Substitutions in an antibody Fv against the phosphocarrier protein HPr

The site on HPr, a phosphocarrier protein from Bacillota, posed a problem of mixed charge. Acidic and basic side chains lay close together on its strands and loops, with few nonpolar groups among them. A binder covering such a surface has to replace the water around each charge with a suitable partner without repelling its neighbors.

The target sequence was: MQQFFYTVKDENGLHARPAGLLTQCAKACSSDIRIVKGEKSADAKRLFSVMALGVAVRDEIAFQIEGPDEEADCAKLKSFCEENF

The starting Fv was: VH: DVQLQESGPSLVKPSQTLSLTCSVTGDSVDDDSWSWIRKFPGNRLEYMGYVSSSGNTLYNPSLKSRISITRDTSKNQYYLDLNSVTTEDTATYYCANYFIPYWGQGTLVTVSA VL: DIVLTQSPATLSVTPGNSVSLSCRASQSVSNYLHWYQQKSHESPRLLIKFATRLASGIPSRFSGSGSGTDFTLSINSVETEDFGMYFCQQVKSRLRTFGGGTKLEIK

Backbone model:
């Protein structure tokens, strides 16, 4: 497993545009990818599940990545978060 | 809120198949990864295996010839089948989420003639 | 398989005193270790996730430390409700494993 925390900087949170870009990034990964907010979670590859988390600015979320390519996919997702929200 | 509820027989005879159901509410079975865990008399916990959101499975090697974990997305359930049980399979069985460690209430299964 | 060894097996404590519980891994698990409490007839309750992070709703008298192979759960000023079983779990490998547990009992 690979795991990292991220605090959202986008004033509108994880809204439709960054959620759509995140989902595209996650679908390009071979790993199983979970976004966790408190006791809720979503498959990062499912746009509506990601949006249903209701992630707002300054929320801390965790990414949990599991698979043969988990280290590379983790690095890709970290870079994506820093660039996009 | 996500809730997990185990169901199935409380008594199974030796050599039979133990079949348990986990009913999931507040999450989609195909949108997450799901585990079976058991606790023996004497408080030893054993991780039995999981099914991933992509349908891949991993089983504890001590059980690999006897265990099957499957799911039914239309019923929002996942299942444990444990073949050829003995009295040593007497335990409390838990369903749990693989990533976020929340657990069902557990169900005691006794294997006895 | 990653073997987790918990010590002591039983720890007797007077309420109000502080205790530390040990979990040692047979190989490095980095910070991928959880701590659970389990009372009689209950499901395991997550206390600490990823070695050091307090789970939601858990009192601040619980804390976790360590990384790699050596991990500690600390309970500052034990309360009567804290008696029960404590388990560590590694989540580094896809095949999760548990420690043998520590029973915390009243002295």
């Amino acid at each position: 497993m690979q795991q990292f925390f991220y605090t959202v900087k986008d004033e509108n949170g994880l809204h439709a545009r960054p959620a759509g870009l995140l989902t595209q990034c996650a679908k390009a990964c071979s790993s199983d990818i979970r976004i966790v907010k408190g006791e809720k979670s979503a498959d990062a590859k499912r746009l509506f599940s990601v949006m249903a988390l209701g992630v707002a600015v300054r929320d801390e979320i965790a990414f949990q990545i599991e698979g043969p390519d988990e280290e590379a996919d983790c690095a890709k997702l970290k870079s994506f978060c820093e660039e996009n929200f | 809120d996500v809730q997990l509820q185990e169901s199935g027989p409380s008594l199974v005879k030796p050599s039979q198949t133990l079949s348990l159901t986990c009913s999931v509410t507040g999450d989609s079975v195909d949108d997450d990864s799901w585990s079976w865990i058991r606790k023996f008399p004497g408080n030893r916990l054993e991780y039995m295996g999981y099914v991933s959101s992509s349908g891949n499975t991993l089983y504890n090697p001590s059980l690999k010839s006897r265990i099957s974990i499957t799911r039914d997305t239309s019923k929002n359930q996942y299942y444990l089948d444990l073949n050829s049980v003995t009295t040593e399979d007497t335990a409390t069985y838990y369903c749990a989420n693989y990533f976020i460690p929340y657990w069902g209430q557990g169900t005691l299964v006794t294997v006895s003639a | 398989d990653i073997v987790l060894t918990q010590s002591p097996a039983t720890l007797s404590v007077t309420p109000g005193n502080s205790v530390s519980l040990s979990c040692r891994a047979s190989q490095s698990v980095s910070n991928y270790l959880h701590w659970y409490q389990q009372k009689s007839h209950e499901s395991p309750r997550l206390l600490i996730k990823f070695a050091t992070r307090l789970a939601s709703g858990i009192p601040s008298r619980f804390s976790g430390s360590g990384s790699g192979t050596d991990f500690t759960l600390s309970i500052n000023s034990v309360e009567t409700e804290d008696f029960g079983m404590y388990f560590c779990q590694q989540v580094k490998s896809r095949l999760r494993t548990f420690g043998g547990g520590t029973k915390l009992e009243i002295k």

Residues were numbered sequentially along each chain, not by an antibody scheme. All structures and rankings were predictions, with no measured affinity behind them.

The first mutant changed VL Arg96 to His in CDR-L3, where the arginine formed a salt bridge with target Glu66. It ranked worse than the starting design, which remained the current lead. No reliable pose emerged. Histidine is shorter and mostly neutral, so it probably could not keep the charge pair.

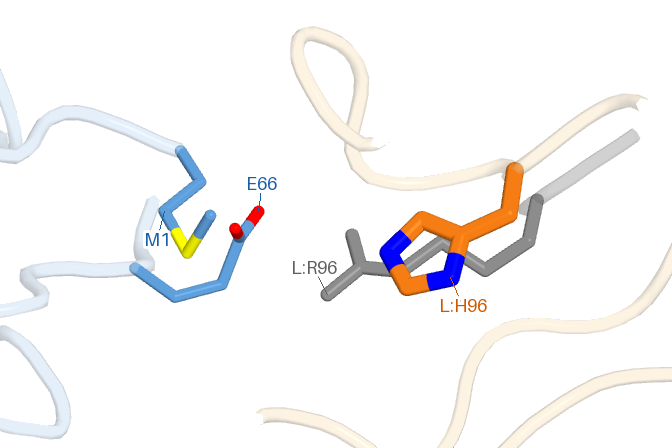
VL Arg96 to His near target Met1 and Glu66, with the old side chain gray, the new one orange and target residues blue. Dashes in these pictures mark polar contacts in a single prediction; a bond that most other predictions lack is treated as absent in the text.

Next, VL Ser56 to Glu was combined with VL Arg96 to His. The serine, in CDR-L2, only grazed target Glu39, while the arginine paired with target Glu66. This pair ranked lower than the current lead, and its placement was uncertain. An acid beside target Glu39 seemed unlikely to make up for a missing salt bridge.

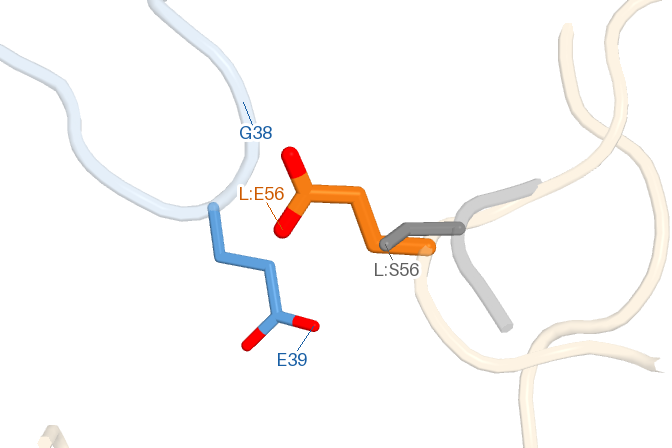
VL Ser56 to Glu near target Gly38 and Glu39.

VH Ser54 to Ala removed a CDR-H2 hydroxyl from a residue in marginal contact with target Asp32. The mutant ranked worse. The complex could not be modelled with confidence, and so faint a contact explained little, though a polar group may have suited the nearby carboxylate better.

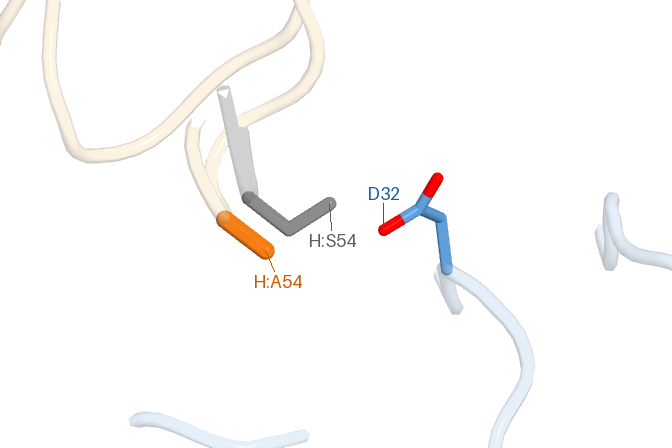
VH Ser54 to Ala near target Asp32.

VL Phe50 to Leu replaced a CDR-L2 ring that lay against target Met1 and Gln3. It ranked far lower and gave no dependable pose. Branched leucine may have fitted poorly where the flat ring had been, although that did not establish a need for the ring itself.

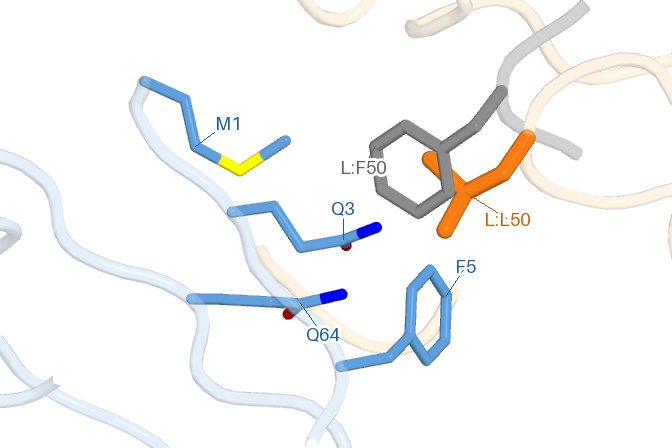
VL Phe50 to Leu near target Met1, Gln3, Phe5 and Gln64.

In CDR-L1, VL Tyr32 to Phe altered a residue that rested on target Met1 and Gln2 and hydrogen-bonded to the backbone of target Gln3. The rank was essentially unchanged, and tyrosine was retained. Phenylalanine contacted all three residues without the hydrogen bond, suggesting that the ring mattered more than the hydroxyl. Elsewhere, VH Ser53 gained a hydrogen bond to target Asp43, and VH Phe99 lost contact with target Glu66.

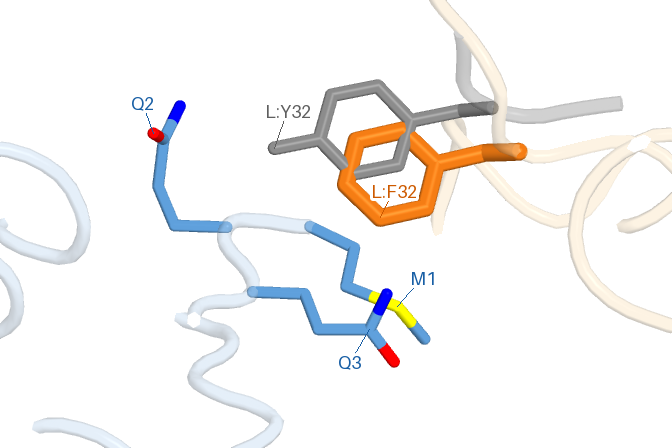
VL Tyr32 to Phe near target Met1, Gln2 and Gln3.

VH Asp31 to Pro came together with VH Ser54 to Thr. The CDR-H1 aspartate made a backbone hydrogen bond to target Arg34 and lay against target Arg46 in a salt bridge, though close to the like charge of target Asp43. The serine brushed target Asp32. The double mutant ranked far worse, with no trustworthy structure. Proline lacks both the charge and a backbone NH, which made it a plausible cause, but the threonine could have contributed.

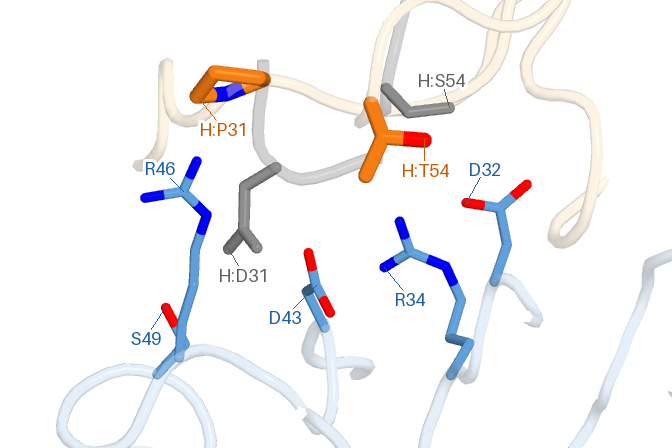
VH Asp31 to Pro and VH Ser54 to Thr near target Asp32, Arg34, Asp43, Arg46 and Ser49.

Another mutant paired VH Asp32 to Gly in CDR-H1 with VH Ile100 to Thr in CDR-H3. The aspartate had packed and formed a salt bridge with target Arg34, and the isoleucine had covered target Val36 and Ser41. Together the substitutions ranked far lower, and the binding mode was unresolved. Losing a charge pair and nonpolar surface at once was probably costly, in unknown proportions.

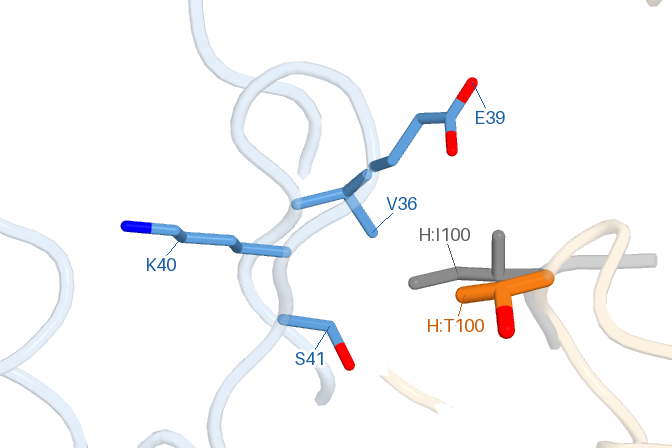
VH Ile100 to Thr, laid onto the earlier design's pose, near target Val36, Glu39, Lys40 and Ser41.

VH Thr57 to Ile was tried with VL Arg53 to Ser. The CDR-H2 threonine had no consistent target contact, whereas the CDR-L2 arginine leaned on target Phe5 and formed a salt bridge with target Glu60. This mutant ranked far higher and became the current lead, carrying both substitutions forward. Neither new residue held a steady contact. However, VH Ser52 and VH Ser54 gained hydrogen bonds to target Asp32, as did VH Ser53 to target Asp43, while VH Ile100 slipped off target Ser41. CDR-H2 may have settled better against these acids, but neither substitution could be credited alone.

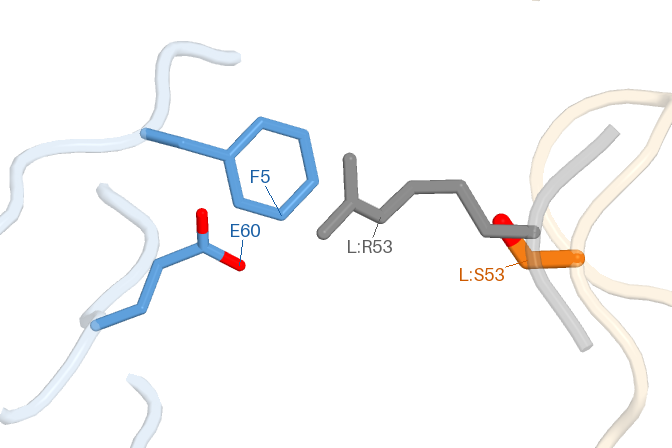
VL Arg53 to Ser near target Phe5 and Glu60.

VH Ser53 to Arg and VL Arg96 to Trp replaced, respectively, a hydrogen-bond partner of target Asp43 and a salt-bridge partner of target Glu66. Against the current lead, the result ranked far worse. No convincing pose was found. Tryptophan could not supply the lost charge, and the new arginine may have been too large or too near the target's basic residues; the two effects were not separated.

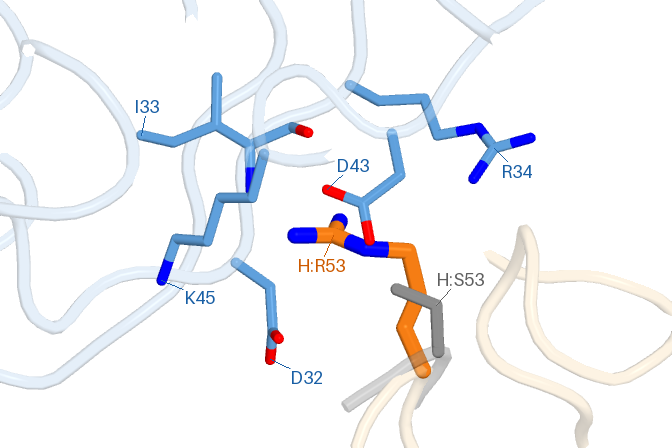
VH Ser53 to Arg, laid onto the earlier design's pose, near target Asp32, Ile33, Arg34, Asp43 and Lys45.

VH Ser53 to Asn and VH Ser54 to Asn changed neighbors that hydrogen-bonded to target Asp43 and Asp32, respectively. The mutant ranked better, and both asparagines passed into the current lead. Each kept its predecessor's partner, and VH Asn56 now packed against target Asp32. The longer amides may have reached the carboxylates more comfortably, though their separate contributions were unknown.

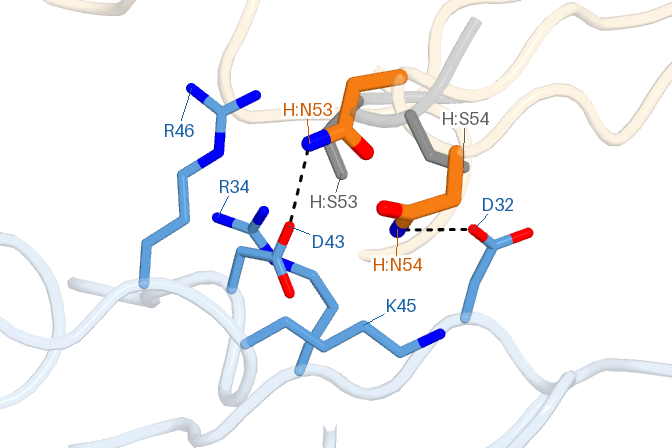
VH Ser53 to Asn and VH Ser54 to Asn near target Asp32, Arg34, Asp43, Lys45 and Arg46.

VL Ser53 to Arg put the original residue back where serine had no lasting contact. It ranked about level with the current lead, so serine stayed. Arginine recovered its packing with target Phe5 and its salt bridge to target Glu60, apparently for little net benefit. This hinted that the earlier gain owed more to VH Ile57, although the background had since changed.

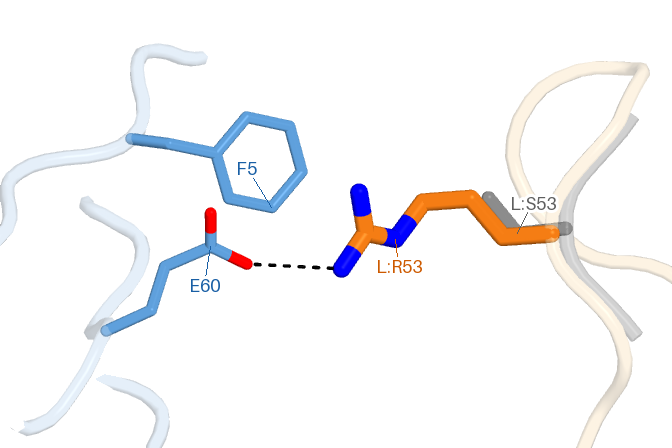
VL Ser53 to Arg near target Phe5 and Glu60.

VL Val91 to Lys introduced a charge in CDR-L3, where valine touched target Met1. The mutant ranked lower. Lysine still reached the methionine, so the contacts alone did not explain the drop. Confining a charged group without an acidic partner was one possible cost.

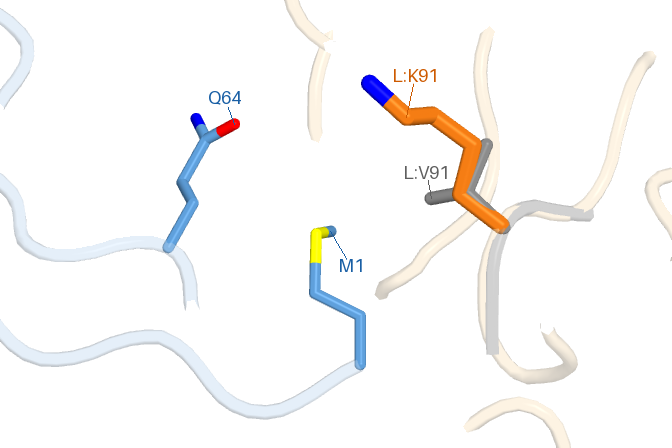
VL Val91 to Lys near target Met1 and Gln64.

VL Arg96 to Pro again replaced the arginine paired with target Glu66, and it ranked far worse. Proline made no stable target contact. VL Arg94 took up a salt bridge with target Glu66 and packed against target Gly67, but this evidently did not compensate. Besides removing the charge, proline may have strained the loop.

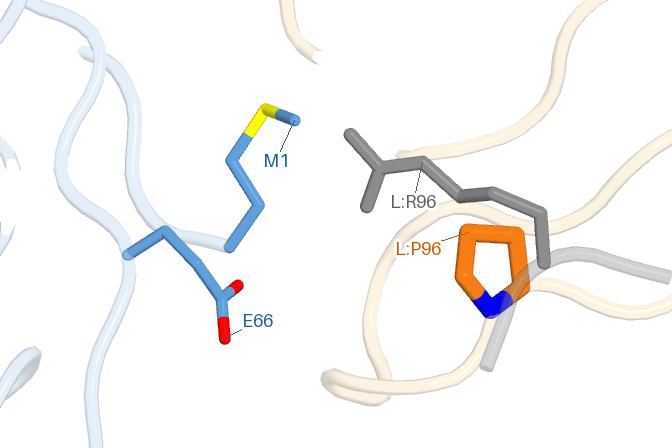
VL Arg96 to Pro near target Met1 and Glu66.

In CDR-H3, VH Tyr98 to Arg replaced a residue that packed against and hydrogen-bonded to target Glu66. Ranking higher, this mutant became the current lead. The arginine lay against target Asp32 and formed salt bridges with both it and target Glu66. A long cation probably suited the space between two acids better than a neutral phenol had.

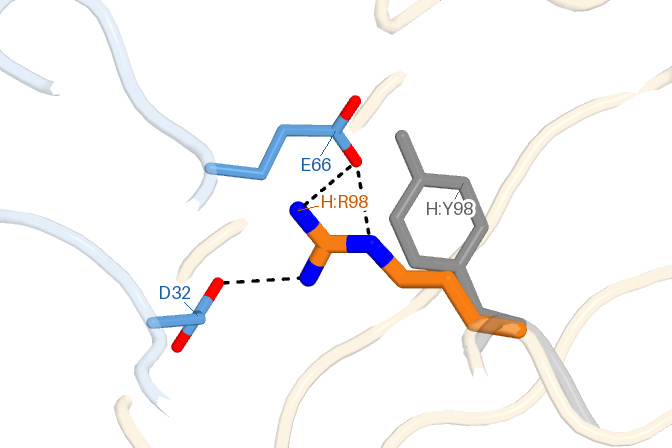
VH Tyr98 to Arg near target Asp32 and Glu66.

VH Asn56 to His was combined with VL Phe50 to Asn. The asparagine had packed and hydrogen-bonded with target Asp32, and the phenylalanine had rested on target Met1 and Gln3. The rank hardly moved, and neither substitution was kept. Histidine preserved the old contacts, while VL Asn50 only skimmed target Gln3 and Phe5. VL Tyr32 gained packing against target Gln3, and VL Val91 lost target Met1. The ring thus seemed replaceable in this setting, despite the leucine result, though the two substitutions might have offset each other.

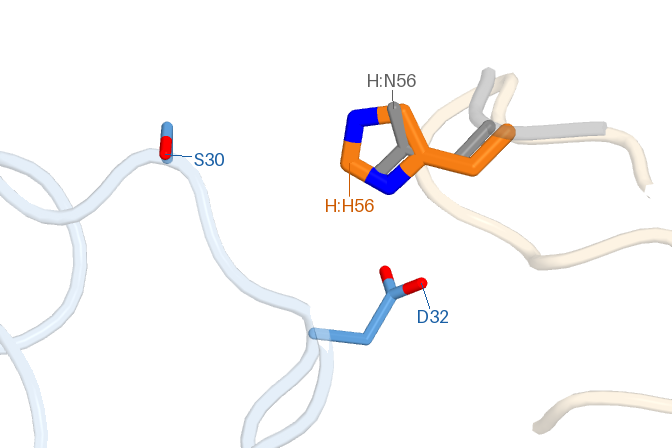
VH Asn56 to His near target Ser30 and Asp32.

VH Ile100 to Arg altered a side chain that, in the current lead, sat against target Val36 and Ser41. It ranked worse. The arginine lost that packing and came close to target Arg34. VH Arg98 also let go of target Asp32, and VH Phe99 of target Gln64. Repulsion and disturbed CDR-H3 packing probably outweighed the new contacts of VH Asn54 with target Lys45, VH Asn56 with the backbone of target Ser30, and VL Arg94 with target Gly67.

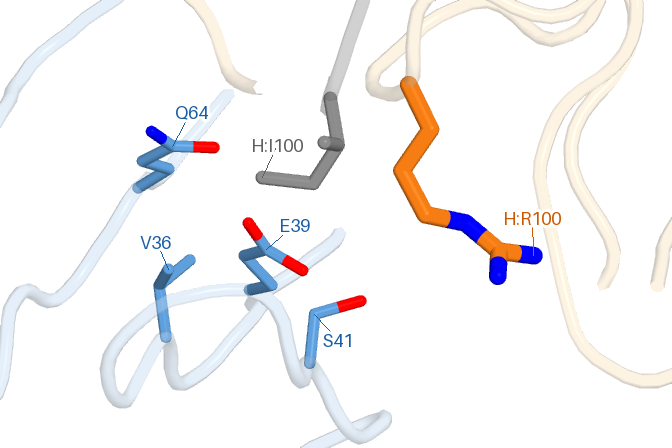
VH Ile100 to Arg near target Val36, Glu39, Ser41 and Gln64.

The best design overall carried VH Ser53 to Asn, VH Ser54 to Asn, VH Thr57 to Ile, VH Tyr98 to Arg and VL Arg53 to Ser. It ranked far higher than the start, and its interface was predicted with confidence.

Its sequence was: VH: DVQLQESGPSLVKPSQTLSLTCSVTGDSVDDDSWSWIRKFPGNRLEYMGYVSNNGNILYNPSLKSRISITRDTSKNQYYLDLNSVTTEDTATYYCANRFIPYWGQGTLVTVSA VL: DIVLTQSPATLSVTPGNSVSLSCRASQSVSNYLHWYQQKSHESPRLLIKFATSLASGIPSRFSGSGSGTDFTLSINSVETEDFGMYFCQQVKSRLRTFGGGTKLEIK

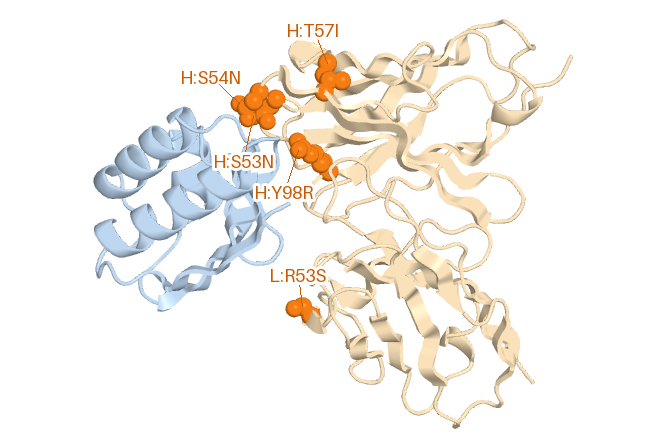
The whole final complex, with the target pale blue, the binder pale orange and side chains that differ from the start as orange spheres.

The predictions favored a binder that matched HPr's charges patch by patch. Arginines at VL 96 and VH 98 met target Glu66, with the latter also reaching target Asp32, and every mutant lacking VL Arg96 ranked lower. Aspartates at VH 30 to 32 faced target Arg34 and Arg46. Neutral hydrogen-bond donors in CDR-H2, especially asparagines at VH 53 and 54 together, suited target Asp32 and Asp43, with VH Ile57 possibly helping indirectly.

For packing, the favored designs kept VH Phe99 across the strands, nonpolar VH Ile100 on target Val36, and a ring at VL 32 and valine at VL 91 beside target Met1. The salt bridge from VL 53 and the hydroxyl at VL 32 appeared optional. The predictions argued against positive charge at VH 100 or VL 91, leucine at VL 50, alanine at VH 54 and, from double mutants only, removal of the acids at VH 31 and 32.